Engineer: How can an antibody grip a helical surface where a tryptophan and small hydrophobic side chains lie among acids, arginines and histidines? That is the problem posed by this site on a DUF7273 domain-containing protein from Caudoviricetes.

The target sequence is: MSFHGTEHDARHDISNELWTVSELLDAEGNASAARDARDAAVNVAHGVISVNRGIKAICKYENLLEGN

The starting antibody Fv is: VH: EVQLVESGGGLVQPGGSLRLSCATSGYNFERYFIHWMRQAPGKGLEWVAGIHPKYDATSHNQRFMDRFTISVDKSTSTAYMQMNSLRAEDTAVYYCARRLQISGPFAFSSLGVWGQGTLVTVSS VL: DIQMTQSPSSLSASVGDRVTITCRASQDINGVLNWYQQKPGKAPKLLIYYTDNLESGVPSRFSGSGSGTDYTLTISSLQPEDFATYYCQQSWSRPLTFGQGTKVEIK

Computed backbone of the complex, before any changes:
């Protein structure tokens, strides 16, 4: 059984992480990637994209930060 | 209890400088951006800048970035805004704020925790 | 920059009235729109985040709606403690920007 609270917790954590990454991308001047990361955060939160795709998105946008 | 407390405001002559402080408590200081806003008397709110204490990453409103700089001191959980070359139009109440940390997935974009503000008056 | 335009700039209303405040963004903000209440001498207080989510402790008479560029804040039955200035604010794009505010006054 996939518990309702468990999936909501995962979506919350992933959405928050994507948003934080978007703020960091903005701070580096990468506005295009920041906007894409924010779109992903919203889509994870709404259930438009899956938890697994949200996790992959975190990795994708974190790799765009300098020093990665 | 999460608290943000601004200080360092006061009366200054045009061309002068001030450093504002935002002392924080009740949460992990390094985890969240801290944002600075200002509000001129009888006017609306304006975003000045934000900083992520862990990464020392800054995001600025271009209107202010030549005169205002922001920084943090992790050891005291305090954010700072250095304001230089002050002008009469910089007269405002200055606030610091942090985004909500909540269990809901949609709160991440909002400014849920604010300090009480500190008044900066720039006049001859 | 994304400009936020509130309407009206001020209004007078009686206790019990339904009040509607609108906020228009100059570009699509994808629902990333927050509402704040501010009373004289106080810091802004978050009411609604991401279009229509009520912050904890905010009375259910407050509601939000909208999409794209057009958003509304509604107070279904105005109470004495609701006389304040209301601001919308977008976080979709940097810089973060606020509407100019709507002052709600006693009629």
């Amino acid at each position: 059984m996939s518990f309702h609270g468990t999936e909501h917790d995962a979506r919350h954590d992933i959405s928050n992480e994507l948003w934080t990454v978007s703020e960091l991308l903005d701070a580096e001047g990468n506005a295009s990637a920041a906007r894409d990361a924010r779109d992903a955060a919203v889509n994870v939160a709404h259930g438009v994209i899956s938890v697994n795709r949200g996790i992959k998105a975190i990795c994708k946008y974190e790799n765009l930060l300098e020093g990665n | 209890e999460v608290q943000l407390v601004e200080s360092g405001g006061g009366l200054v002559q045009p061309g002068g400088s001030l450093r504002l402080s935002c002392a924080t408590s009740g949460y992990n200081f390094e985890r969240y951006f801290i944002h600075w806003m200002r509000q001129a008397p009888g006017k609306g709110l304006e975003w000045v800048a934000g900083i992520h204490p862990k990464y020392d990453a800054t995001s600025h409103n271009q209107r202010f970035m030549d005169r205002f700089t922001i920084s943090v001191d992790k050891s005291t959980s305090t954010a700072y805004m250095q304001m230089n070359s002050l002008r009469a139009e910089d007269t405002a109440v200055y606030y610091c704020a942090r985004r909500l940390q909540i269990s809901g997935p949609f709160a991440f974009s909002s400014l849920g925790v604010w300090g009480q503000g500190t008044l900066v008056t720039v006049s001859s | 920059d994304i400009q936020m335009t509130q309407s009206p700039s001020s209004l007078s209303a009686s206790v019990g009235d339904r009040v509607t405040i609108t906020c228009r963004a100059s570009q699509d903000i994808n629902g990333v729109l927050n509402w704040y209440q501010q009373k004289p001498g106080k810091a802004p207080k978050l009411l609604i985040y991401y279009t229509d989510n009520l912050e904890s402790g905010v009375p259910s008479r407050f509601s939000g709606s909208g999409s794209g560029t057009d958003y509304t804040l509604t107070i279904s039955s105005l109470q004495p403690e609701d006389f304040a200035t209301y601001y919308c604010q977008q976080s979709w794009s940097r810089p973060l920007t606020f509407g100019q505010g709507t002052k709600v006054e006693i009629k």

Analyst: The structures and binding outcomes here all come from computation, and none is a measurement. Numbering runs sequentially along each chain, with antibody residues marked heavy or light. Each mutant is made from the best design so far and compared with it.

Engineer: What does light arginine 94 to lysine do in CDR-L3?

Analyst: Predicted affinity is about the same, so arginine stays. Lysine keeps the salt bridge to target Glu23, while losing both the contact with target Asp26 and the close approach to positively charged target Arg38. Those effects may cancel.

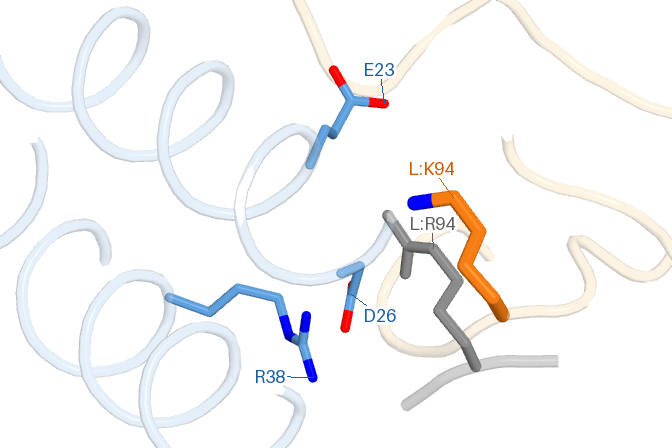
Light arginine 94 to lysine, with the old side chain gray, the new one orange, and target Glu23, Asp26 and Arg38 blue. Throughout, dashed lines are the polar contacts of just the one model drawn; some don't hold up in repeat predictions, and the text doesn't count them.

Engineer: And next door, light serine 93 to alanine?

Analyst: It is predicted to be harmless, but brings no gain and is not kept. Either residue only grazes target Arg38, suggesting that the hydroxyl contributes little.

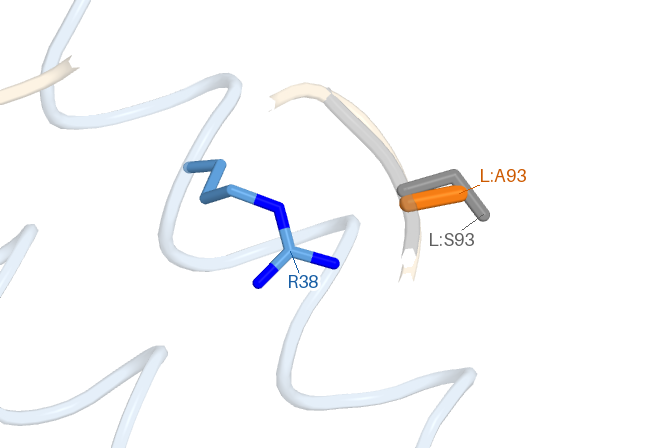
Light serine 93 to alanine, beside target Arg38.

Engineer: What about heavy serine 103 to aspartate, in CDR-H3?

Analyst: Predicted binding hardly changes, and serine remains. A backbone hydrogen bond to target His12 disappears, and the new carboxylate sits near target Asp13. Both look unfavorable, so the contacts do not explain the tolerance.

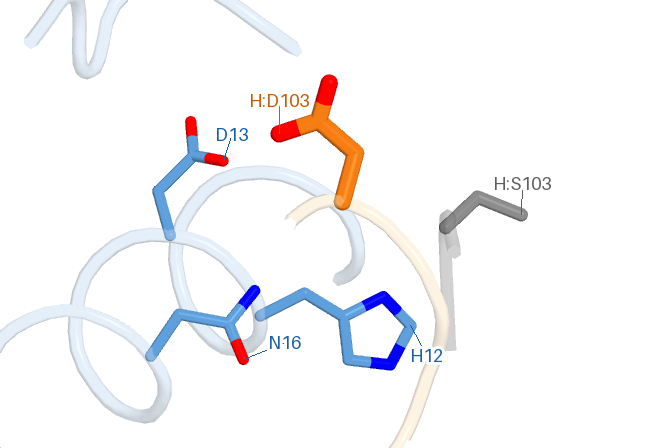
Heavy serine 103 to aspartate, with target His12, Asp13 and Asn16.

Engineer: Suppose a mutant combines heavy phenylalanine 33 to tyrosine, light tyrosine 50 to phenylalanine and light arginine 94 to serine.

Analyst: That is predicted to weaken binding greatly. Beforehand, heavy Phe33 rests against target Glu23 and Leu24, light Tyr50 meets target His46, and light Arg94 pairs with target Glu23. The mutant cannot be placed reliably, and no single mutation can take the blame.

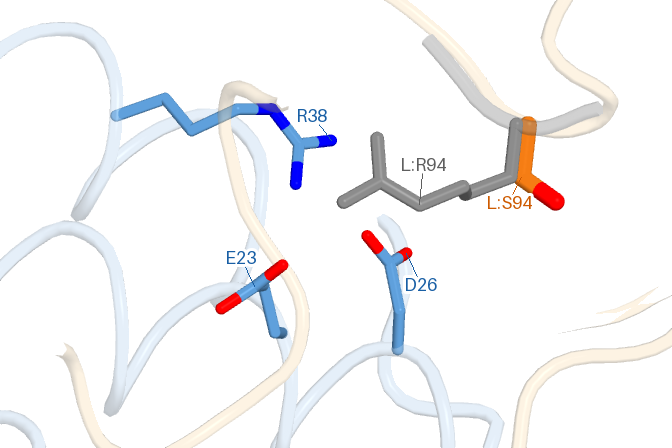
Light arginine 94 to serine, with the mutant laid onto the earlier design's pose beside target Glu23, Asp26 and Arg38.

Engineer: How does heavy phenylalanine 33 to leucine fare alone?

Analyst: Predicted affinity decreases sharply, and the binding geometry becomes uncertain. The flat ring in CDR-H1 probably covers target Glu23 and Leu24 in a way that a smaller, branched side chain cannot.

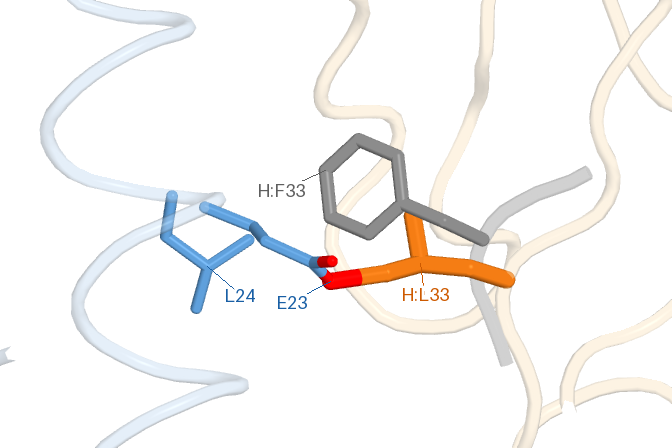
Heavy phenylalanine 33 to leucine, with target Glu23 and Leu24.

Engineer: And light tyrosine 50 to glycine, in CDR-L2?

Analyst: The predicted effect is neutral, so tyrosine stays. Its ring lies against target His46, whereas glycine makes no lasting contact with the target. That packing appears dispensable.

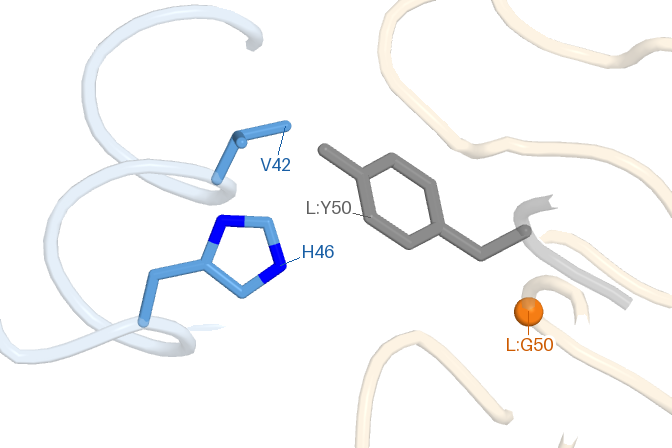
Light tyrosine 50 to glycine, with target Val42 and His46.

Engineer: What of heavy phenylalanine 108 to glycine, together with light tyrosine 50 to aspartate and light arginine 94 to isoleucine?

Analyst: The combination is predicted to be very harmful, and yields no dependable model of the complex. It removes the heavy Phe108 ring from target Ser15, Asn16, Trp19 and Ala41, along with the light Tyr50 ring and the light Arg94 salt bridge. An emptied hydrophobic pocket is a plausible cause, though not isolated here.

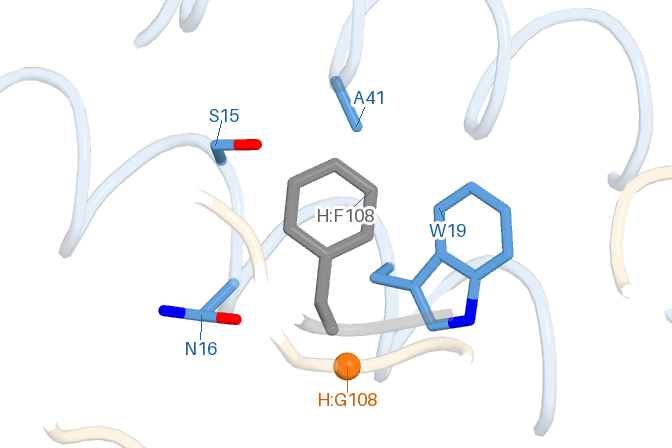
Heavy phenylalanine 108 to glycine, with target Ser15, Asn16, Trp19 and Ala41.

Engineer: How about light serine 93 to leucine?

Analyst: It is predicted to weaken binding. Leucine brushes target Arg35 as well as Arg38, but settles against neither. A bulky hydrophobic group may be poorly suited to this charged edge.

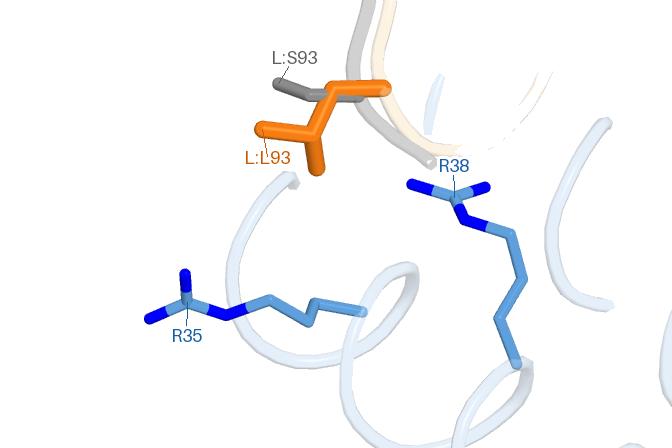
Light serine 93 to leucine, near target Arg35 and Arg38.

Engineer: And light serine 93 to glutamine?

Analyst: Predicted affinity holds level, leaving the starting Fv as the best design so far. The faint contact with target Arg38 goes, with nothing steady replacing it. Being polar, glutamine may face water more comfortably than leucine.

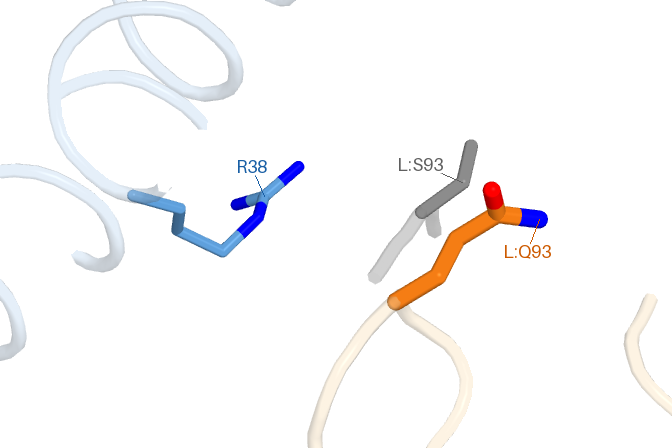
Light serine 93 to glutamine, near target Arg38.

Engineer: Back in CDR-H3, what does heavy phenylalanine 106 to arginine do?

Analyst: A large decrease in affinity is predicted, with no trustworthy bound arrangement. Phenylalanine lies over target Ala45 and His46, and a methyl group and an imidazole likely suit a neutral ring better than a flexible cation.

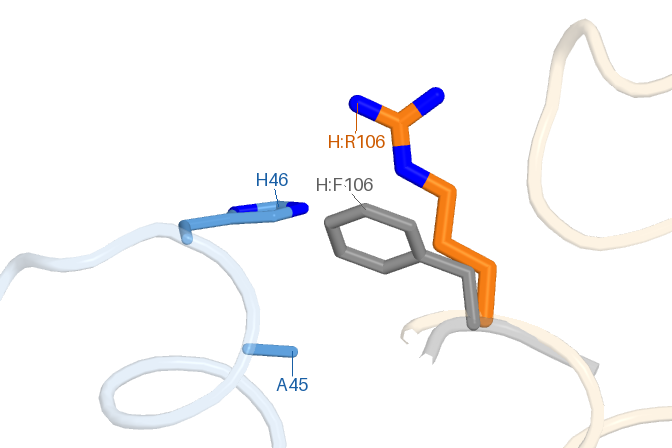
Heavy phenylalanine 106 to arginine, with target Ala45 and His46.

Engineer: Consider heavy phenylalanine 33 to tryptophan, heavy phenylalanine 108 to tyrosine and light serine 93 to proline.

Analyst: Together they are predicted to weaken binding severely, and the new contacts cannot be assigned. Larger rings might crowd target Leu24 or Trp19, where the phenylalanines sit, or proline might distort CDR-L3. This mutant cannot separate those possibilities.

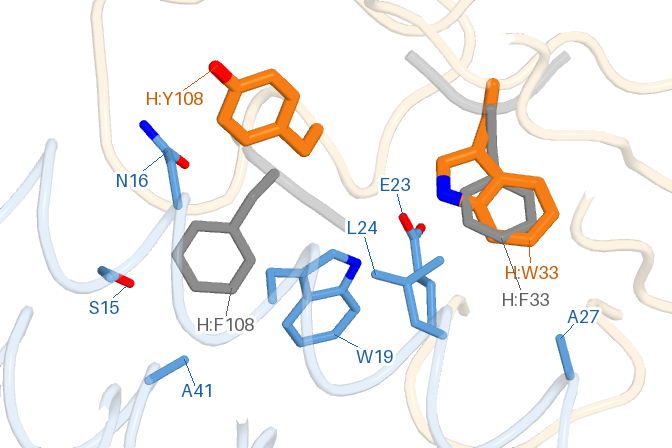
Heavy phenylalanine 108 to tyrosine and heavy phenylalanine 33 to tryptophan, with target residues including Trp19, Glu23 and Leu24.

Engineer: What about heavy serine 109 to isoleucine, light tyrosine 50 to methionine and light serine 91 to leucine?

Analyst: Predicted affinity increases, and all three carry forward. Light Met50 contacts target Val42 instead of His46, a sensible hydrophobic pairing. Heavy Ile109 meets target Trp19 as serine does, while light Leu91 still skims Trp19 but no longer target Arg38. However, heavy Phe33 and His52 lose target Leu24, and heavy Arg99 loses its hydrogen bond to target Thr20. The contacts do not single out the source of the gain.

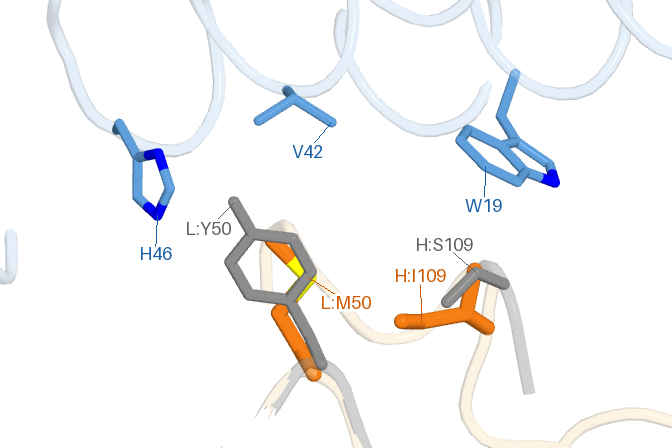
Light tyrosine 50 to methionine and heavy serine 109 to isoleucine, with target Trp19, Val42 and His46.

Engineer: On that background, what does heavy glycine 104 to aspartate do?

Analyst: It is predicted to strengthen binding, and joins the best design so far. Glycine's backbone hydrogen bond to target His12 gives way to glancing contacts with target His8, His12 and Asn16. Meanwhile heavy Ile102 gains a backbone hydrogen bond to that same His12, and heavy Pro105 settles against target His8 and Arg11. Replacing flexible glycine may favor a loop shape that seats its neighbors better.

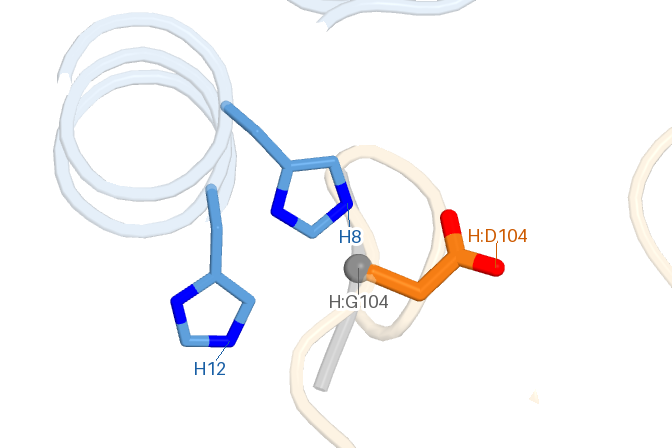
Heavy glycine 104 to aspartate, with target His8 and His12.

Engineer: Further along that loop, what about heavy alanine 107 to tyrosine?

Analyst: Predicted affinity decreases steeply. Alanine lightly touches target His12 and Asn16, while tyrosine finds no stable partner. Light Val32 gains contact with target Trp19, but heavy Phe108 loses a backbone hydrogen bond to target Asn16, suggesting that the bulk displaces the loop.

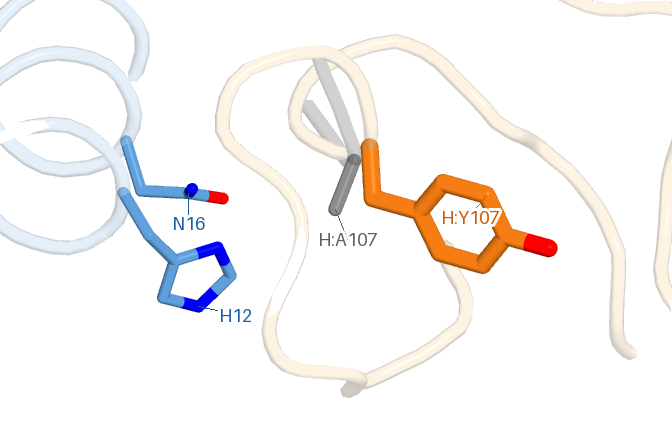
Heavy alanine 107 to tyrosine, with target His12 and Asn16.

Engineer: And heavy phenylalanine 108 to isoleucine?

Analyst: This mutation is predicted to be very harmful. Isoleucine retains target Ser15, Asn16 and Trp19, but loses target Ala41 and Val42 and the backbone hydrogen bond to Asn16. Light Val32 again picks up target Trp19. Hydrophobicity alone seems insufficient without the ring's reach.

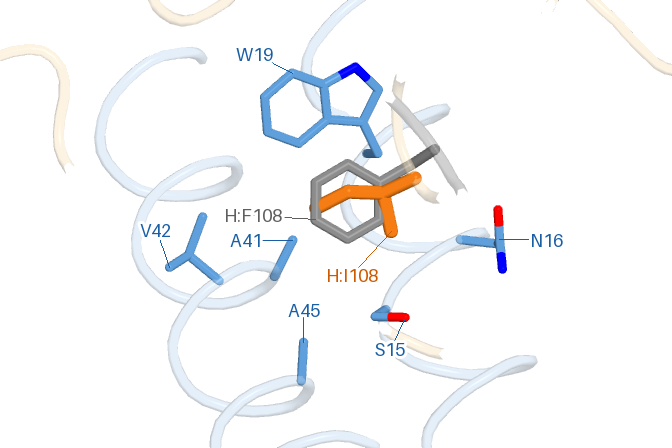
Heavy phenylalanine 108 to isoleucine, with target Ser15, Asn16, Trp19, Ala41, Val42 and Ala45.

Engineer: What follows from light leucine 91 to tyrosine, in CDR-L3?

Analyst: Much weaker binding is predicted. Where leucine only skims target Trp19, tyrosine presses against it and hydrogen bonds to target Glu23. Heavy Ser103 and Asp104 gain hydrogen bonds to target Asp9 and His12 respectively, and light Val32 meets target Trp19. Heavy Phe108 does lose its backbone bond to target Asn16, but the contacts hardly explain so large a decline.

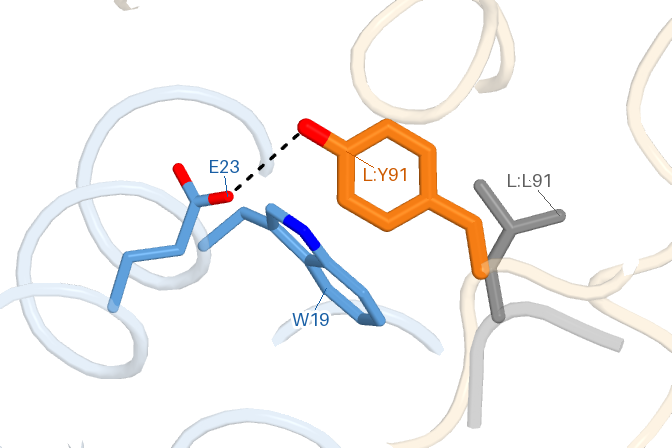
Light leucine 91 to tyrosine, with target Trp19 and Glu23.

Engineer: What about heavy isoleucine 109 to serine, the starting residue?

Analyst: The reversion is predicted to be helpful, and is kept. Serine still contacts target Trp19. Heavy Phe33 regains target Leu24, heavy His35 hydrogen bonds to target Glu23, and heavy Phe108 gains a backbone hydrogen bond to target Trp19. The smaller residue may allow a closer fit, and the earlier triple mutant probably owes its gain to one or both light mutations.

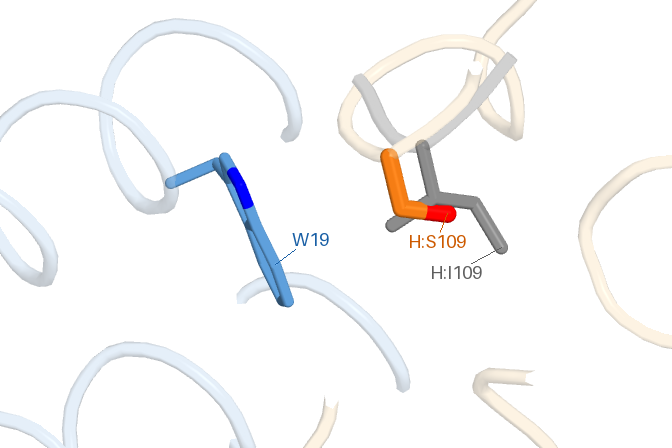
Heavy isoleucine 109 to serine, beside target Trp19.

Engineer: And heavy tyrosine 55 to lysine, in CDR-H2?

Analyst: Predicted affinity is essentially unchanged, so tyrosine stays. Both residues lean on target Leu24, lysine presumably through its hydrocarbon stem. Light Leu91 also comes to rest against target Trp19, without evident benefit.

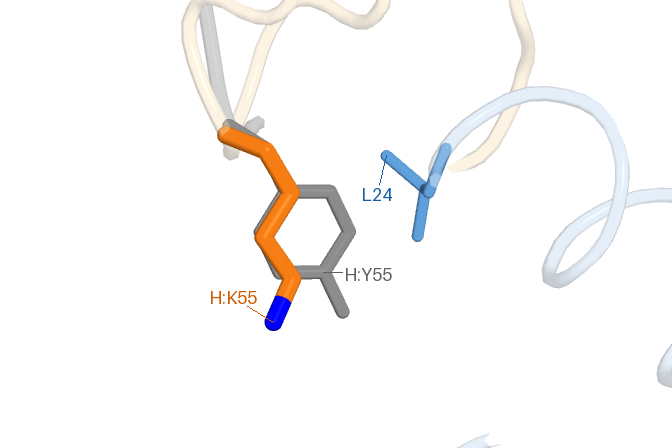
Heavy tyrosine 55 to lysine, beside target Leu24.

Engineer: Which design comes out best overall?

Analyst: It carries heavy glycine 104 to aspartate, light tyrosine 50 to methionine and light serine 91 to leucine. It is predicted to bind far more strongly than the start, with a confidently modelled interface.

Its sequence is: VH: EVQLVESGGGLVQPGGSLRLSCATSGYNFERYFIHWMRQAPGKGLEWVAGIHPKYDATSHNQRFMDRFTISVDKSTSTAYMQMNSLRAEDTAVYYCARRLQISDPFAFSSLGVWGQGTLVTVSS VL: DIQMTQSPSSLSASVGDRVTITCRASQDINGVLNWYQQKPGKAPKLLIYMTDNLESGVPSRFSGSGSGTDYTLTISSLQPEDFATYYCQQLWSRPLTFGQGTKVEIK

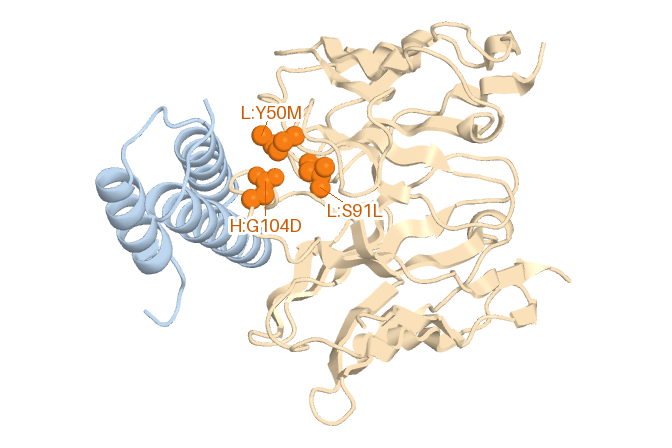
The whole final complex, with the target pale blue, the antibody pale orange and side chains that differ from the start as orange spheres.

Engineer: So what does this target want from a binder?

Analyst: The predictions favor phenylalanine at three heavy positions: 108 reaching from target Trp19 to Ala41 and Val42, 106 over target Ala45 and His46, and 33 against target Glu23 and Leu24. Around them, heavy Pro105 lies along the helix bearing target His12, light Trp92 covers target Arg35, Arg38 and Asp39, and light Arg94 offers a positive charge to target Glu23 and Asp26.

They also favor aspartate over glycine at heavy 104, small residues at heavy 107 and 109, and light Met50 with Leu91 as a pair. Heavy 55 and 103 and light 50 appear more forgiving. They argue against exchanging the central rings for aliphatic or charged side chains, and against leucine at light 93 or tyrosine at light 91, even where added bulk brings new contacts.